The target is a HIT domain-containing protein, a member of the histidine triad family.

Target sequence: MQTFLAYARFDLYPVSPGHLLLIPFRHVASFFEATEAEQAALLSLVHDARRLLDEQYAPDGYNIGVNIGAAAGQSVMHLHVHVIPRYQGDMEEPKGGVRGVIPGKRGY

Its binding site centres on a strand carrying Tyr7, Ala8, Arg9 and Phe10. Around this lie loop residues, including Phe4, Leu12, Phe25, His78 and His80, and a helix bearing Asp48 and Leu52.

The starting design is a 74-residue minibinder: MIFGFTVKQMKKVLEALKKYGKVLKEFLELYEKMVEKEKEEVGPENVDDLVVVFAGLSPEDAEIIDKVAKELFN

Predicted starting complex, target first:
């Protein structure tokens, strides 16, 4: 018997080609409220997403993250794990990566 | 195919799977709830075109879905 705990879909407003969202089926807003089984399913989906994106888009890197709470920019109160493919040259100064959630703090 | 299906495509796949007598009730319930949630999030005009990827399918289920998809779309 198969039990599905999470799915993936492409973002309607992608940051980059291949931007995927990994989403639990159950309505939970926070990664911290997901069960251990749901967190494991989401991690498994991260690996599946990597394989699919490597084959179809051949990116040069990835950023992976979540927005939890309005202060972190969460607008839909249902957990979305972002898998964002990155490509050499897609921004001028990529150093810092996810530190750029506060733009002036990306550099170091 | 390693790509997923659009919501519109998966609807046709699920309808066709009834012919094989495969019981996917739990998946169908989850899928329908997901579609309603996504419709609310992205709007009814965008939901059918969303491409959805599923993980955790058994090899047997994946093979049946692939066979049905080939007959429907190729």
């Amino acid at each position: 018997m198969q039990t599905f705990l999470a799915y993936a879909r492409f973002d309607l407003y992608p940051v980059s080609p291949g931007h995927l969202l990994l989403i639990p089926f159950r309505h939970v807003a926070s990664f911290f409220e997901a069960t251990e089984a749901e967190q494991a399913a989401l991690l498994s989906l991260v690996h599946d997403a990597r394989r699919l994106l490597d084959e179809q888009y051949a990116p040069d890197g990835y950023n992976i993250g979540v927005n939890i709470g309005a202060a972190a920019g969460q607008s839909v109160m249902h957990l979305h794990v972002h898998v964002i493919p990155r490509y050499q040259g897609d921004m001028e100064e990529p150093k810092g990566g996810v530190r750029g959630v506060i733009p002036g703090k990306r550099g170091y | 195919m390693i790509f997923g299906f659009t919501v519109k495509q998966m609807k046709k796949v699920l309808e066709a799977l009834k012919k094989y007598g495969k019981v996917l009730k739990e998946f169908l319930e989850l899928y329908e709830k997901m579609v309603e949630k996504e419709k609310e999030e992205v709007g009814p005009e965008n939901v059918d075109d969303l491409v959805v990827v599923f993980a955790g399918l058994s090899p047997e289920d994946a093979e049946i879905i692939d066979k049905v998809a080939k007959e429907l779309f190729n």

The binder's second strand pairs with the target strand through the backbones of Val51 and Val53, while its second helix runs across target Phe4, Phe25, Tyr7 and Arg9. All structures and binding outcomes here are computed predictions, not assay measurements. Each variant edits the running best binder, initially the starting design, and is compared with it.

## Ile2Asn

Can you tell whether predicted binding gets worse or better with Ile2Asn?

Most likely neither. This binder loop position makes no lasting contact with the target as either isoleucine or asparagine, which may be why trading a hydrophobic side chain for a polar one matters little. The starting design remains the running best.

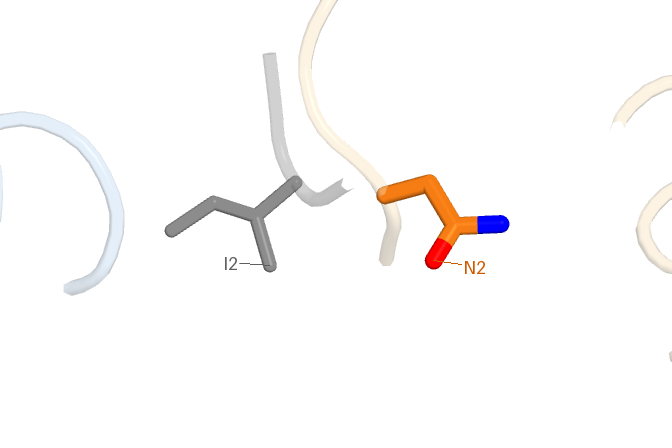
Ile2Asn, with the old binder overlaid on the new pose, the old side chain gray and the new one orange; target residues, blue in close-ups, are too distant to appear. Throughout, dashed lines are the polar contacts of just the one model drawn; some don't hold up in repeat predictions, and the text doesn't count them.

## Leu57Phe

Is the Leu57Phe variant predicted to bind better than the running best, worse, or the same?

Far better. In this binder loop, leucine rests against target Phe4, and phenylalanine keeps the same partner. A larger, flat, nonpolar ring plausibly fits the target's aromatic ring more fully. Leu57Phe is carried forward.

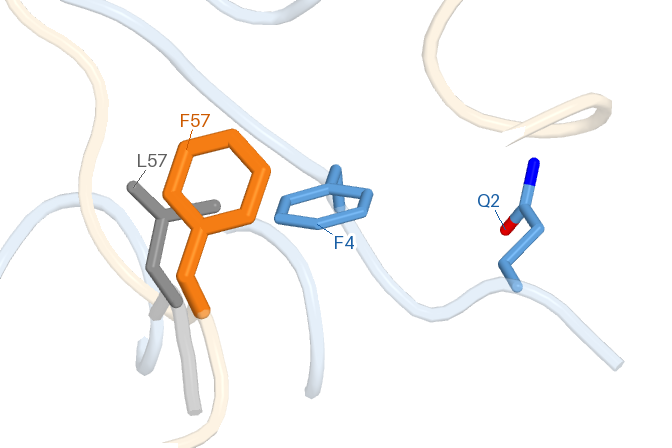
Leu57Phe beside target Gln2 and Phe4.

## Ile2Val and Leu50Gln

Do Ile2Val and Leu50Gln together leave modelled binding intact?

No, they impair it. Both sit in binder loops. Ile2 touches target Asp48 in the running best, and valine touches both Asp48 and Leu52. Binder Leu50 lies against target Arg9, whereas glutamine hydrogen-bonds to it, and the salt bridge from binder Glu41 to that arginine disappears. A hydrogen bond may be poor compensation for nonpolar packing, but the two edits cannot be judged separately. Neither is kept.

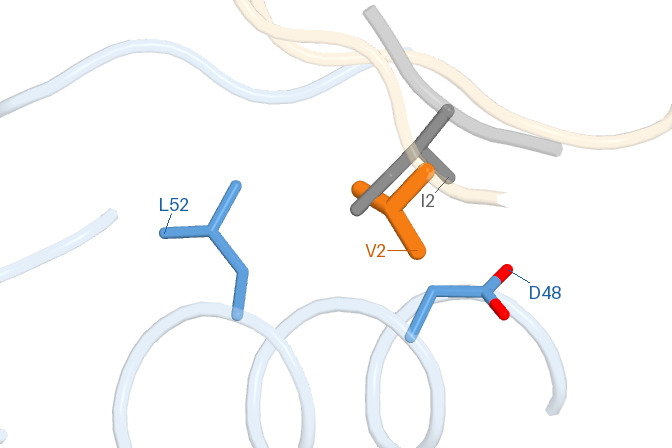
Ile2Val with target Asp48 and Leu52.

## Ala55Ser

Up, down, or flat: where does computed binding go after Ala55Ser?

Flat. The binder's loop alanine only grazes target Phe4, Leu45 and Asp48, while serine's hydroxyl forms a hydrogen bond to Asp48. That bond probably does little more than replace those both groups would make with water. Alanine stays.

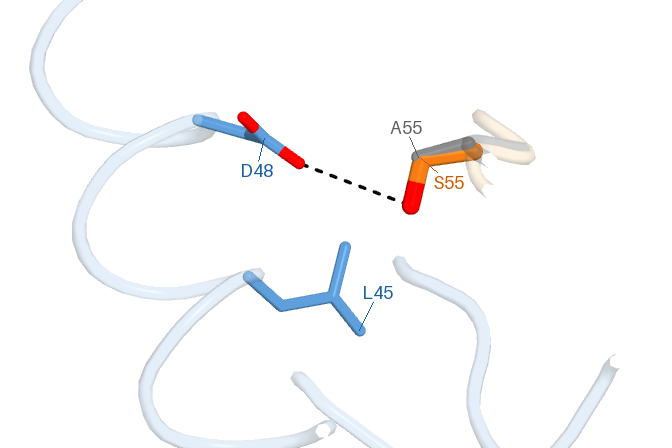
Ala55Ser near target Leu45 and Asp48.

## Val53Ile

Is the Val53Ile variant expected to bind the target worse?

No, about equally. On the binder's second strand, either residue makes the backbone hydrogen bond with target Ala8 and nestles against it. The other contact shifts from target Leu52 to Phe10. Both side chains are beta-branched and suit a strand, so this looks like an even trade. Valine is retained.

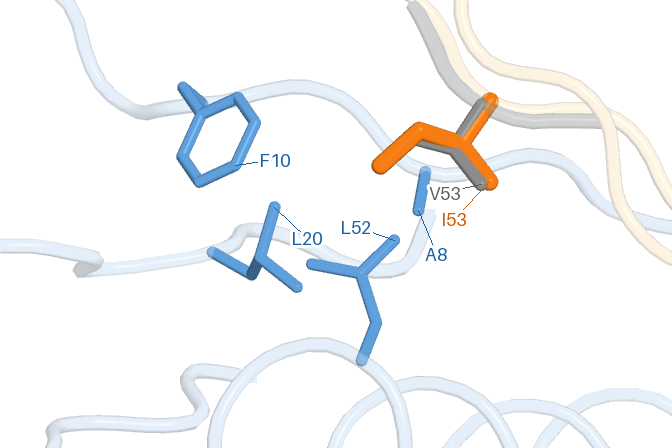
Val53Ile among target Ala8, Phe10, Leu20 and Leu52.

## Leu30Glu and Glu38Tyr

Does predicted binding get worse or better with Leu30Glu and Glu38Tyr?

Far worse, most likely. On the binder's second helix, Leu30 covers target Phe4 and Phe25, while Glu38 hydrogen-bonds to target Tyr7 and forms a salt bridge with Arg9. The variant cannot be placed reliably on the target, so its contacts are unknown. Putting a charge against aromatic rings could hurt, as could removing the arginine's charged partner. Both edits are dropped.

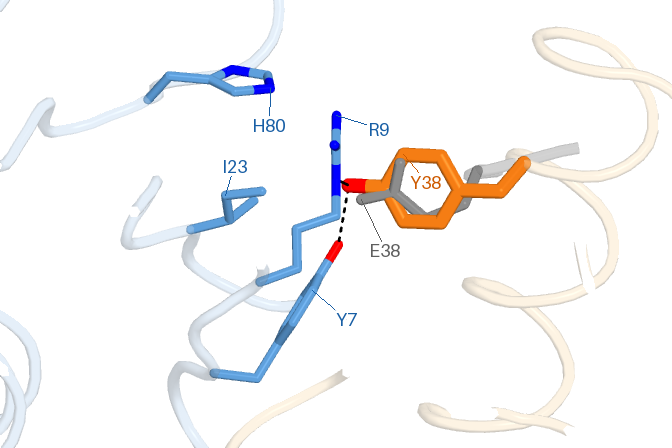
Glu38Tyr with target Tyr7, Arg9, Ile23 and His80.

## Met34Ile

Is Met34Ile better, worse, or the same as the running best in computed binding?

About the same. From the binder's second helix, both methionine and isoleucine reach target Tyr7 and Phe25, suggesting that either hydrophobic shape serves. Neighbouring contacts rearrange: binder Lys33 gains a hydrogen bond to the target's Phe4 backbone, while binder Lys37 loses one to Tyr7. Methionine stays.

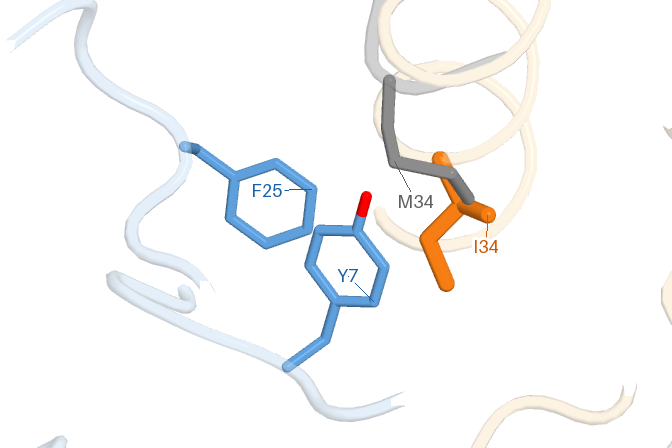
Met34Ile against target Tyr7 and Phe25.

## Phe54Arg and Phe57Leu

Do Phe54Arg and Phe57Leu leave predicted binding intact?

No, they impair it severely. Binder Phe54, on the second strand, contacts target Tyr7 and Phe25, and the loop's Phe57 meets target Phe4. No trustworthy arrangement of the new complex emerges. Phe57Leu undoes a large earlier gain, so although arginine seems ill suited to this aromatic patch, its share of the loss is unknown. Both phenylalanines remain.

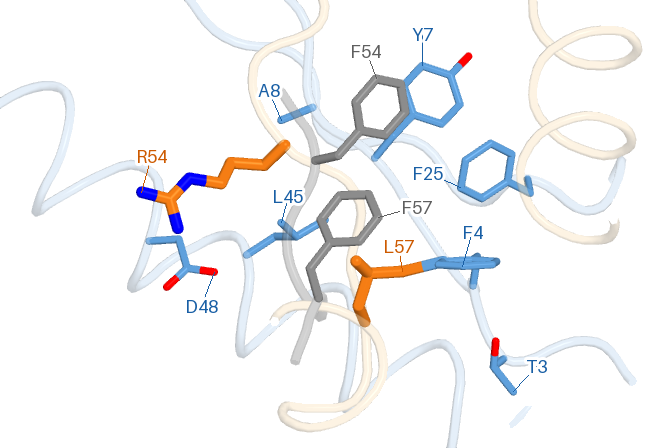
Phe54Arg and Phe57Leu with target residues including Phe4, Tyr7 and Phe25.

## Glu63Lys

Is modelled binding up, down, or flat after Glu63Lys?

Flat. This position on the binder's third helix has no persistent target partner with either charge. Some contacts shift elsewhere, but the reversal is apparently too remote from the interface to matter. The edit is not kept.

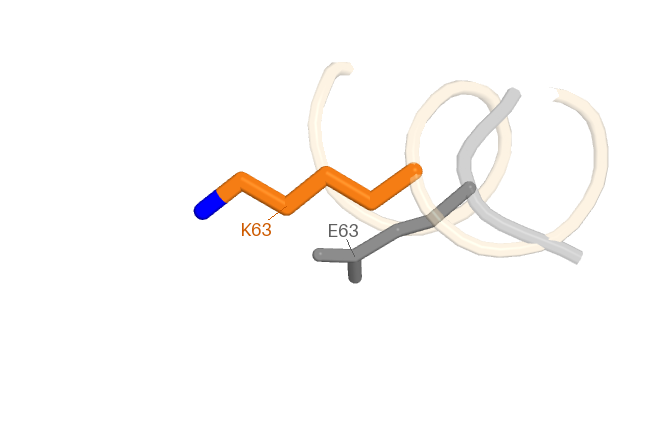
Glu63Lys, with no target residue near enough to draw.

## Gly4Gln

Is the Gly4Gln variant predicted to bind the target worse?

No, better. Glycine in the binder's first strand has no side chain and holds no contact with the target. Glutamine lies along target Phe10 and hydrogen-bonds to target Gln56, so its methylene stem and amide tip both seem useful. Among other shifts, binder Glu26 and Lys33 gain hydrogen bonds to the target backbone at Gln2 and Phe4, respectively. Gly4Gln joins Leu57Phe in the running best.

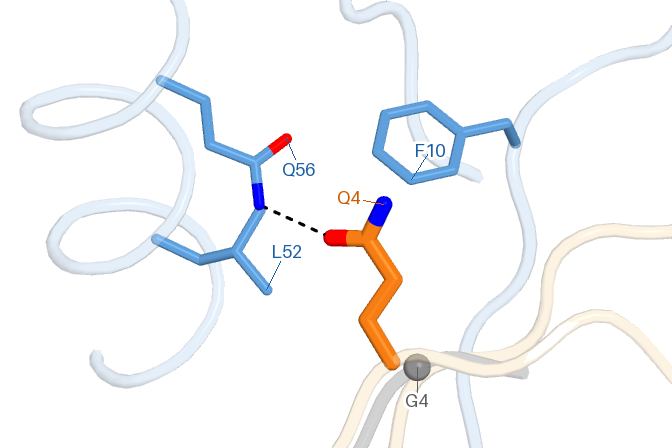
Gly4Gln with target Phe10, Leu52 and Gln56.

## Leu50Glu

Can you say whether computed binding gets worse or better with Leu50Glu?

Worse, most likely. The binder's loop leucine touches target Arg9 and Leu12. Glutamate stays against Arg9 and adds a salt bridge to it, but gives up Leu12. Together with the earlier variant containing glutamine here, this suggests that nonpolar coverage is worth more than another polar link to the arginine. Leucine stays.

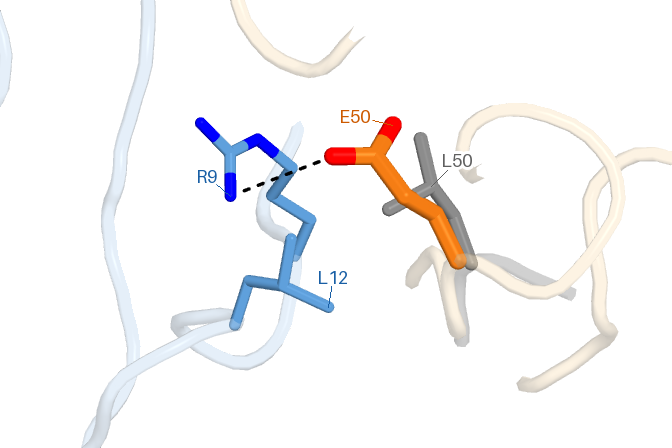
Leu50Glu beside target Arg9 and Leu12.

## Lys37Thr

For predicted binding, is Lys37Thr better than the running best, worse, or the same?

Much the same. Lysine on the binder's second helix leans on target Tyr7 and His78 and hydrogen-bonds to the histidine. The shorter threonine keeps only Tyr7. The link to His78 therefore appears to contribute little, perhaps because holding a flexible lysine still has its own cost. The running best is unchanged.

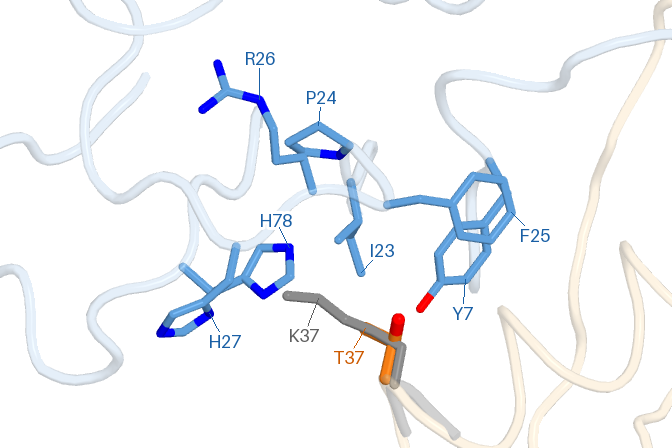
Lys37Thr with target residues including Tyr7, Phe25 and His78.

## Gly56Pro

Does Gly56Pro leave computed binding intact?

No, it impairs it greatly. The binder's loop glycine hydrogen-bonds through its backbone to target Gln2. Proline loses that bond and merely brushes target Phe4, and binder Glu26 also loses its bond to Gln2. Proline has no backbone amide hydrogen and allows few backbone angles, so it probably disturbs the way this loop meets the target. Glycine is retained.

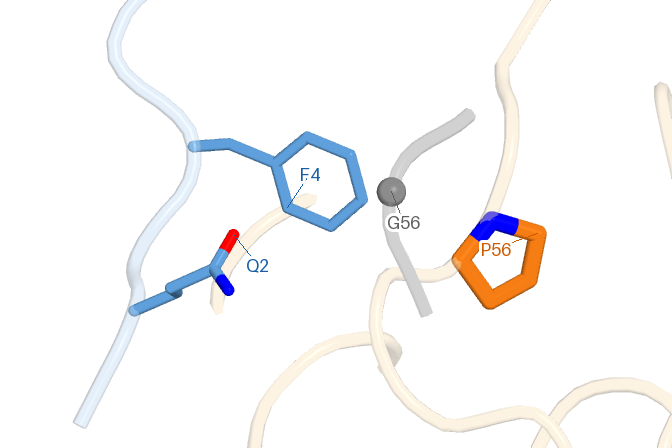
Gly56Pro near target Gln2 and Phe4.

## Glu29Tyr

Up, down, or flat: what is expected of binding after Glu29Tyr?

Flat. Glutamate on the binder's second helix scarcely reaches target Met1, and tyrosine finds no regular partner, as befits a peripheral position. Hydrogen bonds from binder Glu26, Lys33 and Gly56 also vanish, and the contacts do not explain why this costs so little. The edit is set aside.

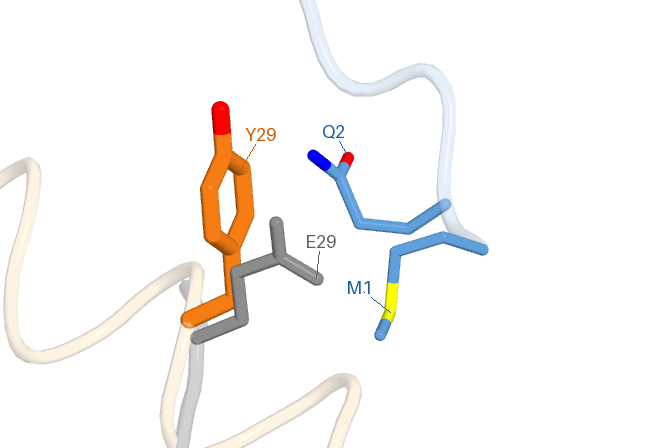
Glu29Tyr with target Met1 and Gln2.

## Lys25Ile

Is the Lys25Ile variant expected to bind the target worse?

Yes, far worse. Lysine on the binder's second helix rests against target Met1, and isoleucine loses that contact. Binder Glu26 and Lys33 lose their hydrogen bonds to the target backbone too, but those also disappear with Glu29Tyr at little cost. The contacts thus leave the size of this drop unexplained. Lysine stays.

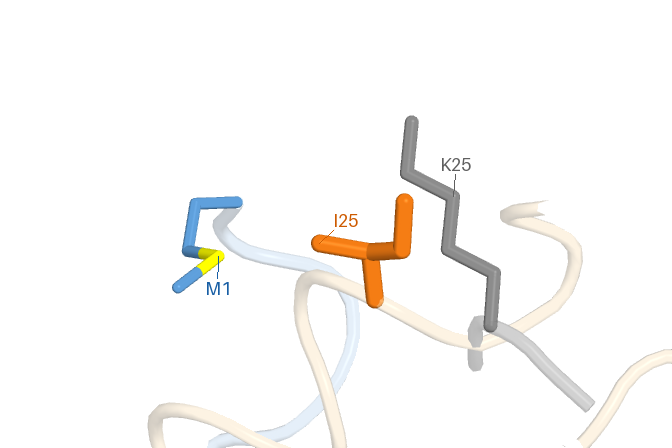
Lys25Ile beside target Met1.

## Leu24Phe and Glu41Leu

Does modelled binding get worse or better with Leu24Phe and Glu41Leu?

Better, most likely. Both lie on the binder's second helix, where position 24 has no lasting target contact before or after. Glu41 forms a salt bridge with target Arg9, hydrogen-bonds to His80 and touches Val76. Leucine instead settles against target Ile23, His78 and His80, and binder Lys37 gains a hydrogen bond to the target's Phe25 backbone.

Hydrophobic packing at position 41 is a plausible cause, but neither edit is tested alone, and Phe24 could act through the binder's fold. Both are carried forward.

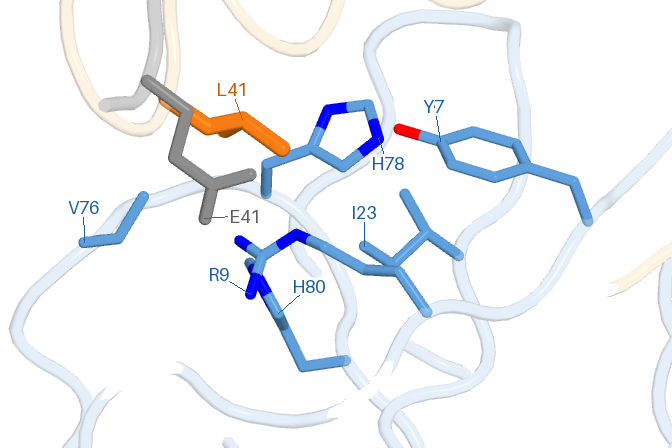
Glu41Leu among target residues including Arg9, Ile23, His78 and His80.

## Phe57Tyr

Is Phe57Tyr predicted to bind better than the running best, worse, or the same?

Far worse. The binder's loop phenylalanine sits against target Phe4, whereas tyrosine contacts target Gln2 instead. Binder Glu26 loses its hold on Gln2, and binder Gln4 comes away from target Phe10. The only chemical addition is a hydroxyl, which suggests that the space beside Phe4 accommodates a longer, polar-tipped ring poorly. Phenylalanine remains.

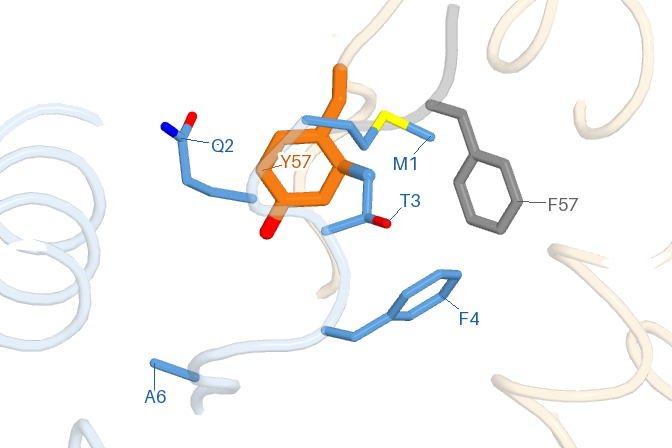
Phe57Tyr with target residues including Gln2, Thr3 and Phe4.

## Glu38Leu

Does Glu38Leu leave predicted binding intact?

No, it weakens it sharply. Glutamate on the binder's second helix lies against target Tyr7 and Arg9, with a hydrogen bond to the first and a salt bridge to the second. Leucine keeps only the packing against Arg9. With binder Glu41 already replaced, the arginine is probably left without a compensating charge. The earlier variant containing Glu38Tyr fits the same need for a carboxylate. Glutamate stays.

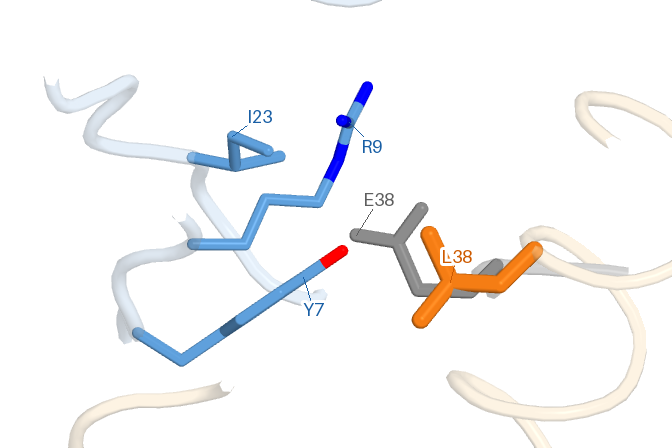
Glu38Leu with target Tyr7, Arg9 and Ile23.

## Ile2Val and Phe57Arg

Is computed binding up, down, or flat after Ile2Val and Phe57Arg?

Down, by a long way. At binder loop position 2, valine touches target Asp48 just as isoleucine does. At loop position 57, arginine retains contact with target Phe4, adds Thr3 and hydrogen-bonds to the Gln2 backbone, while binder Gln4 and Glu26 lose contacts. Losing the nonpolar ring is the likelier cause, given the other results at position 57, although the paired edits prevent certainty. Neither is kept.

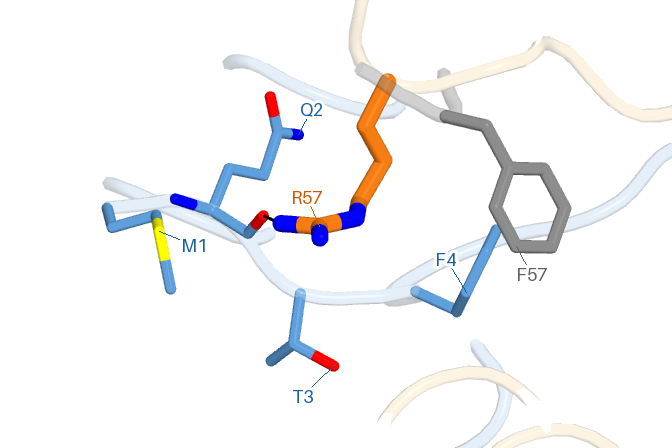
Phe57Arg, with the old binder overlaid on the new pose, beside target Met1, Gln2, Thr3 and Phe4.

## What the predictions favor

The overall best design carries Gly4Gln, Leu24Phe, Glu41Leu and Leu57Phe. It is predicted to bind far better than the starting design, and its interface is modelled with confidence.

Its sequence: MIFQFTVKQMKKVLEALKKYGKVFKEFLELYEKMVEKEKELVGPENVDDLVVVFAGFSPEDAEIIDKVAKELFN

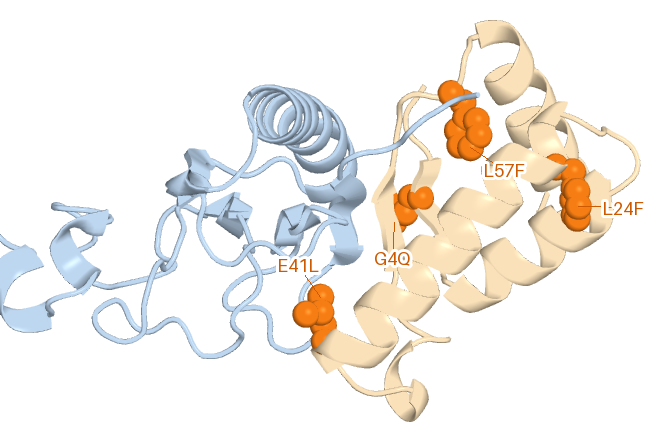
The whole final complex, with the target pale blue, the binder pale orange and the side chains that differ from the start as orange spheres.

The predictions favor a binder that pairs a strand with the target and covers the adjoining aromatic surface. Binder Val51 and Val53 supply backbone hydrogen bonds to target Phe10 and Ala8, while hydrophobic side chains at binder positions 30 and 34 cover target Phe4, Tyr7 and Phe25. Isoleucine is tolerated at 34 and 53.

The clearest predicted preferences in the binder are phenylalanine at 57, against target Phe4; glutamate at 38, facing target Tyr7 and Arg9; and glutamine over glycine at 4, reaching target Phe10 and Gln56. Leucine suits position 50, across target Arg9 and Leu12. Leucine at 41 is favored in combination with phenylalanine at 24.

The predictions argue against tyrosine or leucine at binder position 57, and probably arginine too. They also disfavor removing the carboxylate at 38, adding one at 50, putting proline in place of Gly56 and, for less clear reasons, replacing Lys25 with isoleucine. The single edits at 2, 29, 37, 55 and 63 change little. An added hydrogen bond or salt bridge does not by itself raise predicted affinity for this target, and it appears most useful when accompanied by nonpolar packing.